# Fitting a nanobody around an isomerase's arginine

An arginine projects from a strand of a gammaproteobacterial peptidyl-prolyl cis-trans isomerase, placing a positive charge beside a cluster of aromatic side chains. That surface is our target, and the binder is a nanobody.

Target sequence: MIRFETSHGAFVVELFPKEAPITVENFQRYVDDGHFDGTIFHRIVPGFVIQGGGFTADFVNKRTRAPISNEAQNGLKNLRGTLSMARTSDINSATSQFFVNLADNAFLDHGPRDFGYAVFGRSPYGC

Starting nanobody: QVQLVESGGGLVQPGRSLRLSCAASGYDFIRYYEAWYRQAPGKQRELVASIIIGRSPIYADSVKGRFTISRDNGKNTVYLQMNSLKPEDTAVYYCNVGLLEYWGQGTQVTVSS

This is the structural model for those sequences.
């Protein structure tokens, strides 16, 4: 379990370092740096996801470290309450942005049509 | 590279209609999420309408019943049909597709007598 601060208050998550070691290390570094302080959930889509970790309230994108390799092949599914890394169309482009699944979003999982989105944690409240 | 090109904006009188188009290129054609956002001068960008794969479209309360989001499965294009336009709808309209952090240049919509 780790705790980190955003503009929406404290957020507590369980991380999966065995399944997503690169992703968890990257996320932990952003937490330790205070990167998420002042960030908002800039994309809120009811019944789908909430996404944050990149923008402040004035919609300024915070600077990031280099992108990481995509660990979506780790066997974890984008089930309700899980955290996954947001990215561009480049599967290896995730940096600091993440989303929380508000539903079981199986179409985001690794498969033949899409490499998918790397699950690396879960919220105890299914946020 | 992913490119998003919004079009269809213009100056119109209140009560009139416009249809916005968003052409996307340079990305894998997986239609998880397609949305229109708008930003008025001095305001934050706000969600106007969205489609999530396999679910009913979602609309901001201010546009329900007046705006319709749709997509063309044969093209990488998403539309916003805007009926009964009001001066309050004046903004730059942006599309957003997939779980991608790409934004186009936007298309200006001005509703004024």
């Amino acid at each position: 379990m780790i705790r980190f601060e955003t503009s929406h208050g404290a957020f507590v998550v369980e991380l999966f370092p065995k399944e997503a070691p690169i992703t968890v290390e990257n996320f932990q570094r952003y937490v330790d740096d205070g990167h998420f302080d002042g960030t908002i959930f800039h994309r809120i889509v009811p019944g789908f996801v909430i996404q944050g970790g990149g923008f402040t309230a004035d919609f300024v994108n915070k600077r990031t470290r280099a992108p990481i390799s995509n660990e979506a092949q780790n066997g974890l599914k984008n089930l309700r309450g899980t955290l996954s890394m947001a990215r561009t169309s480049d599967i290896n482009s995730a940096t600091s942005q993440f989303f929380v699944n508000l539903a079981d979003n199986a179409f985001l999982d690794h498969g033949p049509r899409d490499f998918g989105y790397a699950v690396f944690g879960r919220s105890p409240y299914g946020c | 590279q992913v490119q998003l090109v919004e079009s269809g904006g213009g100056l119109v009188q209140p009560g009139r209609s416009l249809r916005l188009s968003c052409a996307a290129s340079g990305y894998d054609f997986i239609r998880y999420y397609e949305a229109w956002y708008r930003q008025a001068p001095g305001k934050q960008r706000e969600l106007v309408a969205s489609i999530i794969i396999g679910r009913s479209p979602i609309y901001a309360d201010s546009v329900k019943g007046r705006f319709t989001i749709s997509r063309d499965n044969g093209k990488n294009t998403v539309y916003l049909q805007m009926n009964s336009l009001k001066p309050e709808d004046t903004a730059v309209y942006y599309c957003n597709v997939g779980l991608l952090e790409y934004w186009g240049q936007g298309t200006q919509v001005t509703v004024s007598s």

All structures and outcomes here are computed, not measured, and come from assessing the interface in predicted complexes. Numbering runs sequentially along each chain and follows no antibody scheme.

The arginine is target R43, and the nanobody's CDR3 loop lies against it, while CDR1 and CDR2 reach target F48 and F107. Each design changes the binder and is compared with the baseline, the best design so far.

## CDR3 at the centre of the site

Problem: What does L99A do in CDR3?

Solution: It is predicted to weaken binding. Binder L99 rests against target F48, F99, L108 and Y117, and with alanine the model finds no reliable pose. A methyl group is probably too small to fill this hydrophobic pocket.

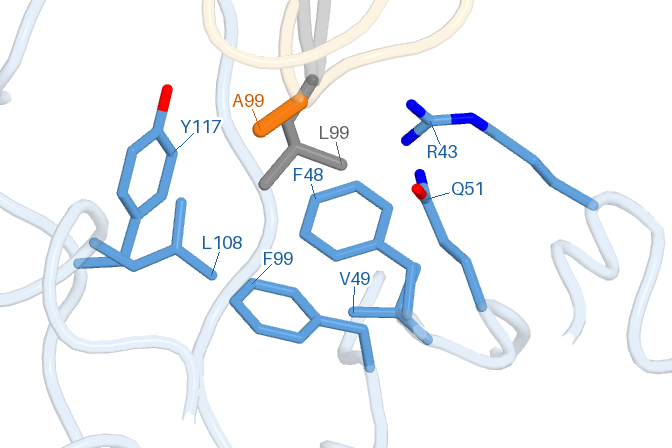
L99A, with the old side chain in gray, the new one in orange, and target residues including F48, F99 and L108 in blue. These views use one predicted model apiece and draw its polar contacts as dashes; only those that persist from model to model count as bonds in the text.

Problem: How does N96D, earlier in the same loop, fare?

Solution: The modelled interaction gets stronger, and this becomes the baseline. A hydrogen bond to target R43 turns into a salt bridge, suggesting that a negative charge of the same size suits the arginine. Binder W103 also gains contact with target H42 and F55.

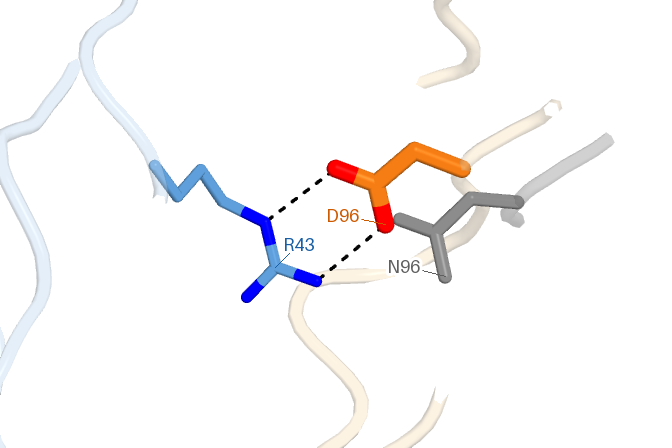
N96D beside target R43.

## Across the binding loops

Problem: What happens with Y32E/Y33F/R55K, spanning CDR1 and CDR2?

Solution: Predicted binding is reduced. In the baseline, binder Y32 lies against target F107 and L108 and hydrogen-bonds to target D114. Binder Y33 covers target R43, V45 and F48, while binder R55 bonds to target G47 and N105. The variant cannot be placed confidently, so the costly substitution is unknown.

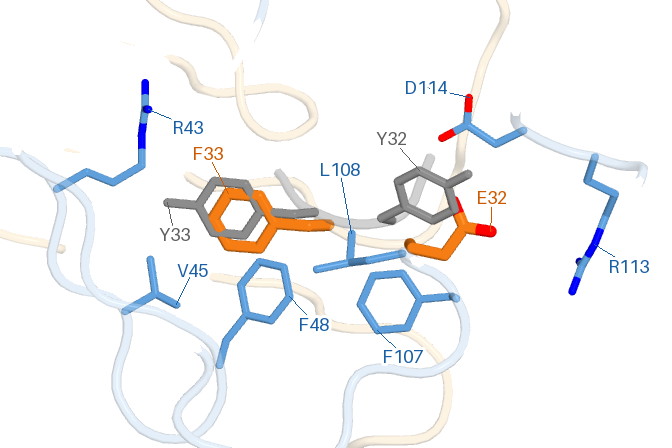
Y32E and Y33F with target R43, F48, F107 and D114.

Problem: Where does D96Q/L100E leave CDR3?

Solution: It comes out far behind in the prediction, with no dependable pose. Neutral glutamine cannot keep the salt bridge to target R43, and glutamate puts a charge where leucine leaned on target T88. Either could contribute.

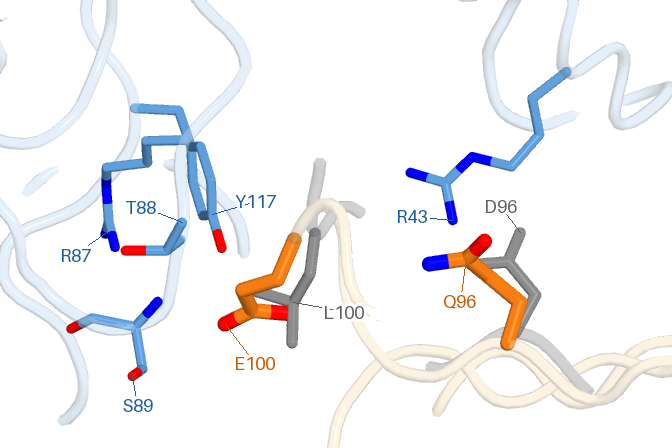
D96Q and L100E near target R43, R87 and T88.

Problem: What about I58L/D96E/L99N?

Solution: This design is much less likely to bind, by the model, and its placement is uncertain. Binder I58 in CDR2 only grazes target P46. The likelier causes are a longer acid facing target R43 and a polar asparagine replacing the leucine against target F48, F99 and L108.

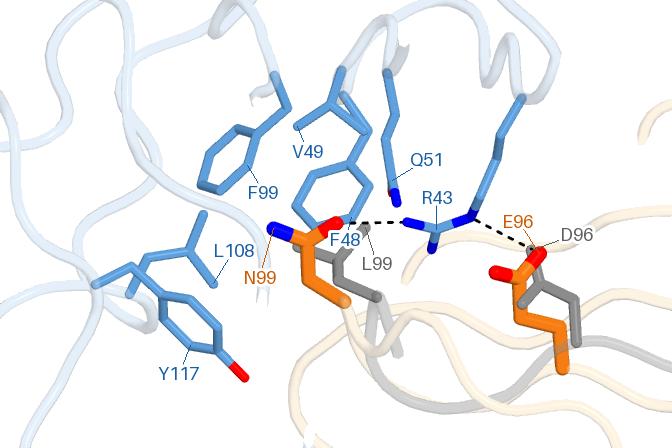
D96E and L99N with target R43, F48, F99 and L108.

Problem: How does the site take the positive charges of I58K/L100R?

Solution: The modelled interaction weakens. Binder K58 finds no lasting partner, and binder R100 keeps the backbone hydrogen bond to target R43 but loses the packing against target T88. The pose shifts, and binder R55 lets go of target N105.

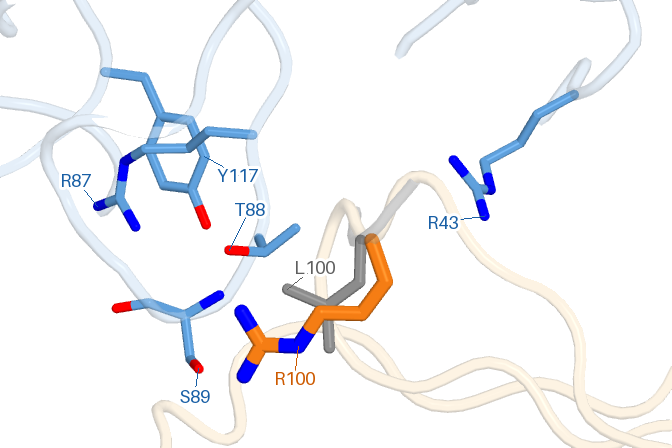
L100R near target R43, R87 and T88.

Problem: What comes of Y33F/S50N/I53V in CDR1 and CDR2?

Solution: Predicted binding drops. Without its hydroxyl, binder residue 33 still meets target V45 and F48 but no longer target R43. Binder positions 50 and 53 keep their respective target neighbours, V45 and F107, while binder W103 leaves target H42 and F55. Modest substitutions can apparently disturb distant packing.

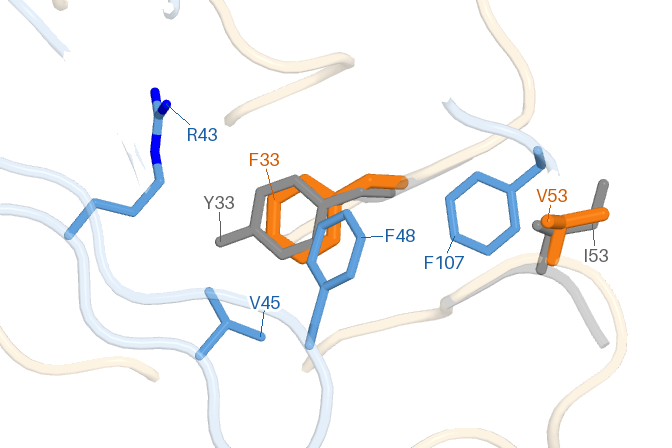
Y33F and I53V with target R43, V45, F48 and F107.

Problem: What is the effect of I58K/L99R?

Solution: It is predicted to weaken binding sharply, and no convincing pose emerges. Binder position 58 has little contact to lose. Arginine at 99 is the stronger suspect, since it would bring a charge among target F48, F99 and L108.

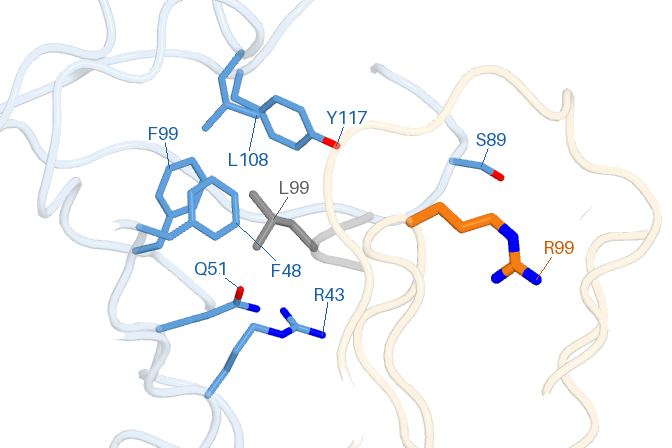
L99R laid onto the earlier design's pose, with target R43, F48, F99 and L108.

## CDR3 and the walls of the pocket

Problem: How does L100F/E101S compare?

Solution: It comes out ahead in the prediction, and both substitutions join the baseline. Binder F100 spreads over target R87, T88 and Q97, where leucine packed only against T88. Binder E101 had been resting on target A86, R87 and Q97, whereas serine hydrogen-bonds to target H42, R43 and Q51. The gain could come from either position.

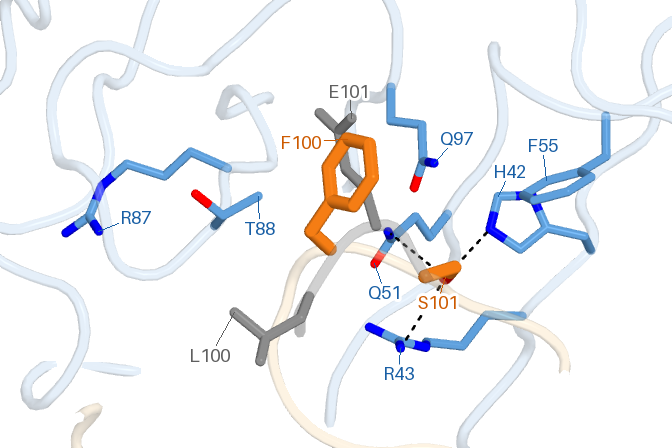
L100F and E101S among target H42, R43, Q51, R87, T88 and Q97.

Problem: What does L99F do by itself?

Solution: The modelled interaction gets weaker. The ring keeps leucine's packing partners and adds target V49, but the backbone hydrogen bond to target R43 disappears, and binder I52 parts from target F107. In this setting, the extra bulk may unsettle its neighbours.

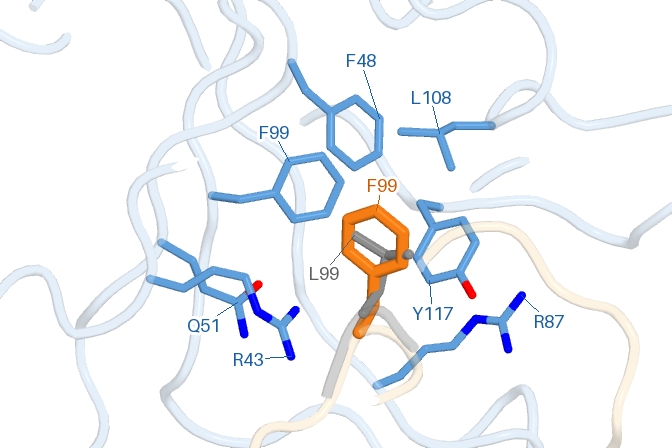
L99F with target R43, F48, F99, L108 and Y117.

Problem: And I52W/V97D/F100Q?

Solution: Predicted binding is greatly reduced, and the model cannot settle on a pose. Tryptophan may crowd target F48 and F107, which binder I52 touches. Aspartate adds charge at a position that only brushes target R43, and glutamine removes the ring lying on target R87, T88 and Q97. These effects cannot be separated.

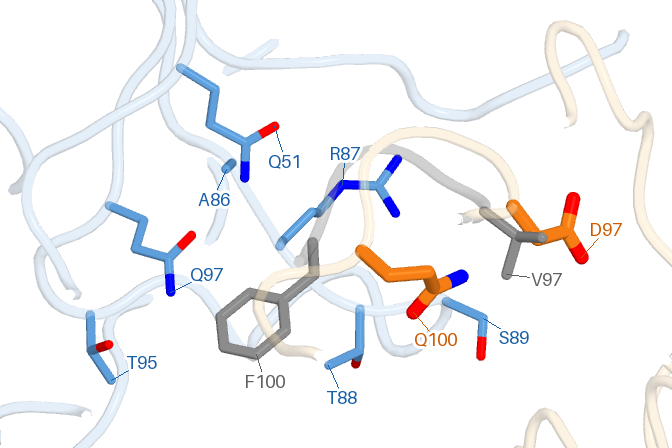
V97D and F100Q near target R87, T88 and Q97.

## The CDR1 rim and the CDR3 core

Problem: What follows from I30K in CDR1?

Solution: The design is less likely to bind, by the model. Isoleucine sits against target D114, while lysine only skims target R113 and D114 and forms no salt bridge. Binder Y32 also loses target L108. The nearby arginine may offset any attraction to the aspartate.

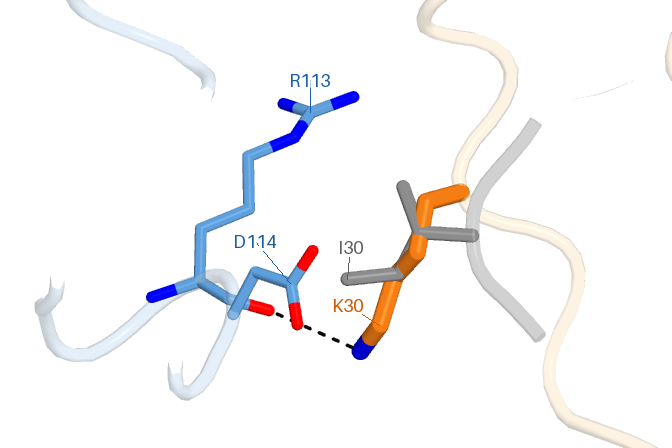
I30K beside target R113 and D114.

Problem: How does I30P/Y32V/L99F turn out?

Solution: It falls far behind in the prediction. Binder P30 has no steady partner, and binder V32 retains only target F107, without tyrosine's hydrogen bonds. Binder F99 reaches just target F48 and Y117, losing leucine's backbone bonds to target R43 and Q51.

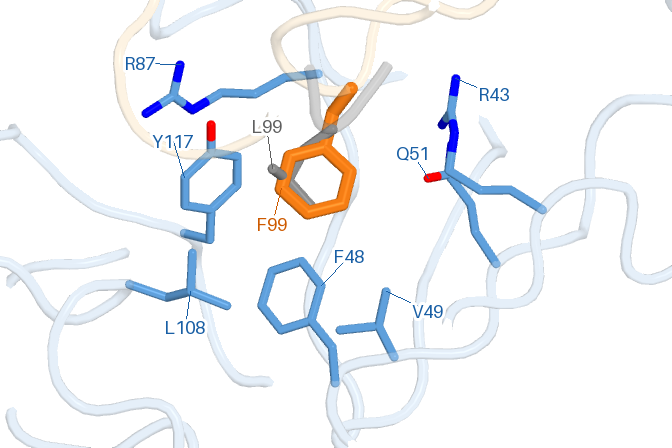
L99F with target R43, F48, Q51 and Y117.

Problem: What does Y32V do alone?

Solution: It is predicted to weaken binding. Tyrosine lies across target F107, L108, D114 and Y117, hydrogen-bonding to D114 and the F107 backbone. Valine merely touches target F107, so both the ring's reach and its polar tip appear useful.

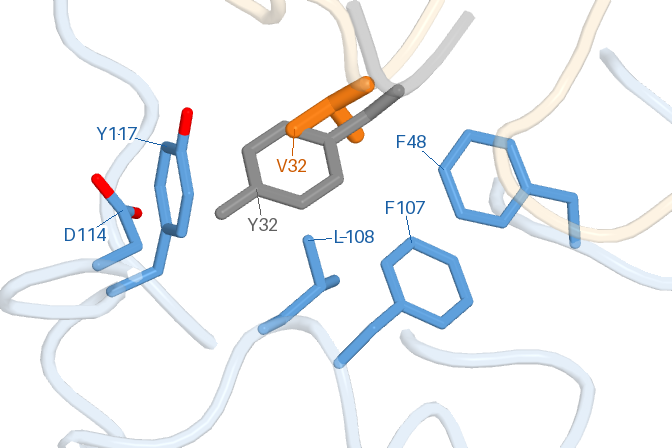
Y32V with target F107, L108, D114 and Y117.

Problem: What about the pair Y32V/L99F?

Solution: The modelled interaction gets much weaker. Binder V32 again keeps only target F107. Binder F99 packs widely, adding target V49 and A86, but its backbone bond to target R43 goes, as does the bond from binder S101 to target Q51. The separate costs seem to accumulate.

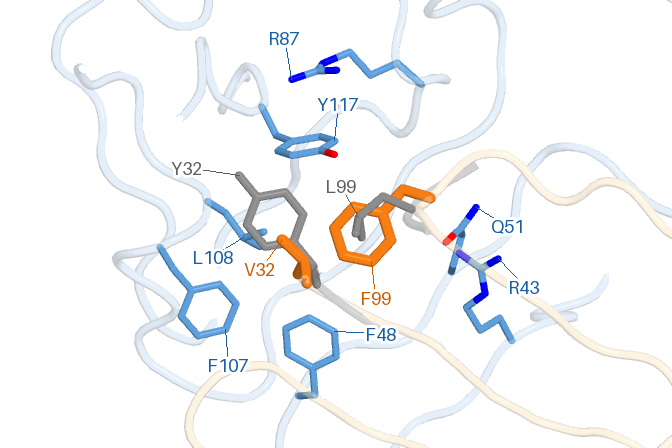
Y32V and L99F with target R43, F48, F107 and L108.

Problem: Where does F29M/D96L land?

Solution: Predicted binding falls steeply, leaving no trustworthy pose. Methionine replaces a CDR1 ring that touches target S89, and leucine cannot form the salt bridge with target R43. The lost charge is a plausible cause, though it is not isolated here.

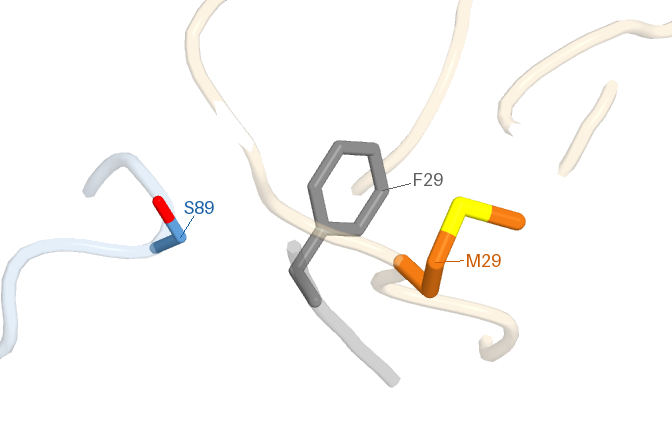
F29M beside target S89.

Problem: How does I30Y/L99D perform?

Solution: It is far less likely to bind, by the model. Binder Y30 holds no steady contact. Binder D99 hydrogen-bonds to target Y117 but abandons target F48, F99 and L108, consistent with a pocket that disfavors charge.

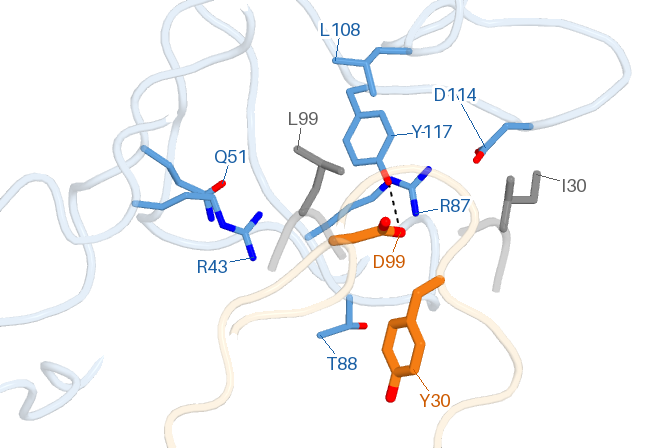
I30Y and L99D with target L108, D114 and Y117.

Problem: What results from I52V/L99F/S101E?

Solution: Predicted binding is improved, and all three enter the baseline. Binder V52 keeps target F48 and F107, while binder F99 meets target R43, F48, V49, F99, L108 and Y117. Binder E101 retains serine's bonds to target H42 and Q51, adding a salt bridge to target R43 and a backbone bond to target R87. Since L99F alone came out behind, its companions seem to compensate for it or help it fit.

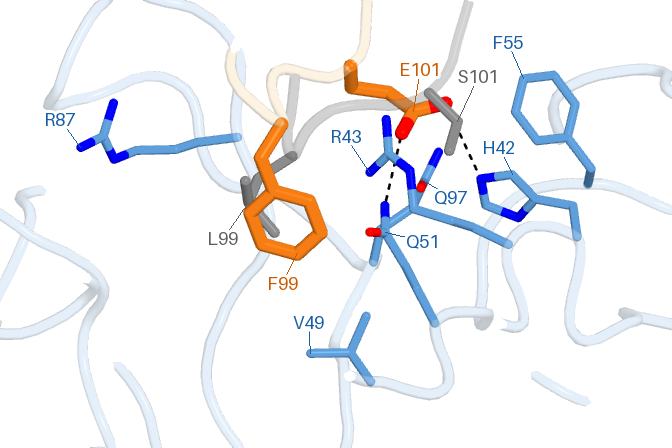
L99F and S101E among target H42, R43, V49, Q51 and R87.

Problem: What does I30P do on this baseline?

Solution: It is predicted to strengthen binding and is kept. Isoleucine lies against target R113 and D114, whereas proline only grazes D114, so the contacts do not explain the gain. Proline might restrain CDR1 in a suitable shape.

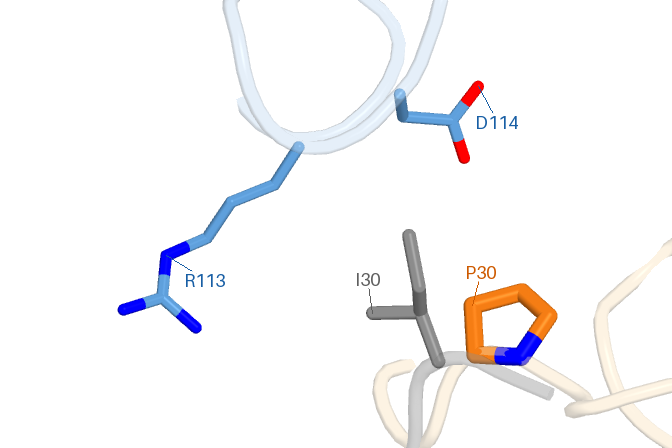
I30P beside target R113 and D114.

## The whole interface

The best design carries I30P/I52V/N96D/L99F/L100F, with binder position 101 back at its original glutamate. It comes out far ahead of the start in the prediction, with a confidently modelled interface.

Final nanobody: QVQLVESGGGLVQPGRSLRLSCAASGYDFPRYYEAWYRQAPGKQRELVASIVIGRSPIYADSVKGRFTISRDNGKNTVYLQMNSLKPEDTAVYYCDVGFFEYWGQGTQVTVSS

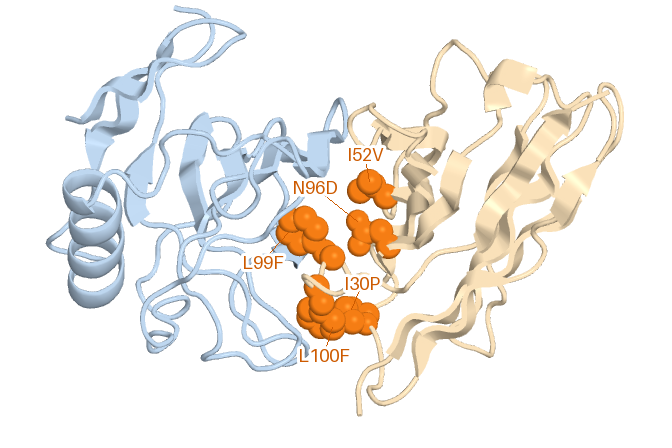
The final complex, with the target in pale blue, the binder in pale orange and side chains that differ from the start as orange spheres.

The predictions favor acidic side chains around target R43. Aspartate at binder position 96 has the clearest support, and glutamate at 101 joins it while bonding to target H42 and Q51. Every design that replaces binder D96 falls far behind, although each also carries other substitutions.

The pocket lined by target F48, F99, L108 and Y117 calls for a sizeable hydrophobic residue at binder position 99: leucine, or phenylalanine with suitable companions. Next door, a hydrophobic residue at binder position 100 covers target T88. At the rim, the model prefers binder Y32 against target F107, L108 and D114, and proline over isoleucine at binder position 30 in the final setting. Binder Y33 and R55 support the interface, though neither is tested alone.

The predictions argue against small, polar or charged side chains at binder position 99, against shrinking binder Y32, and against adding positive charge near the target's arginines.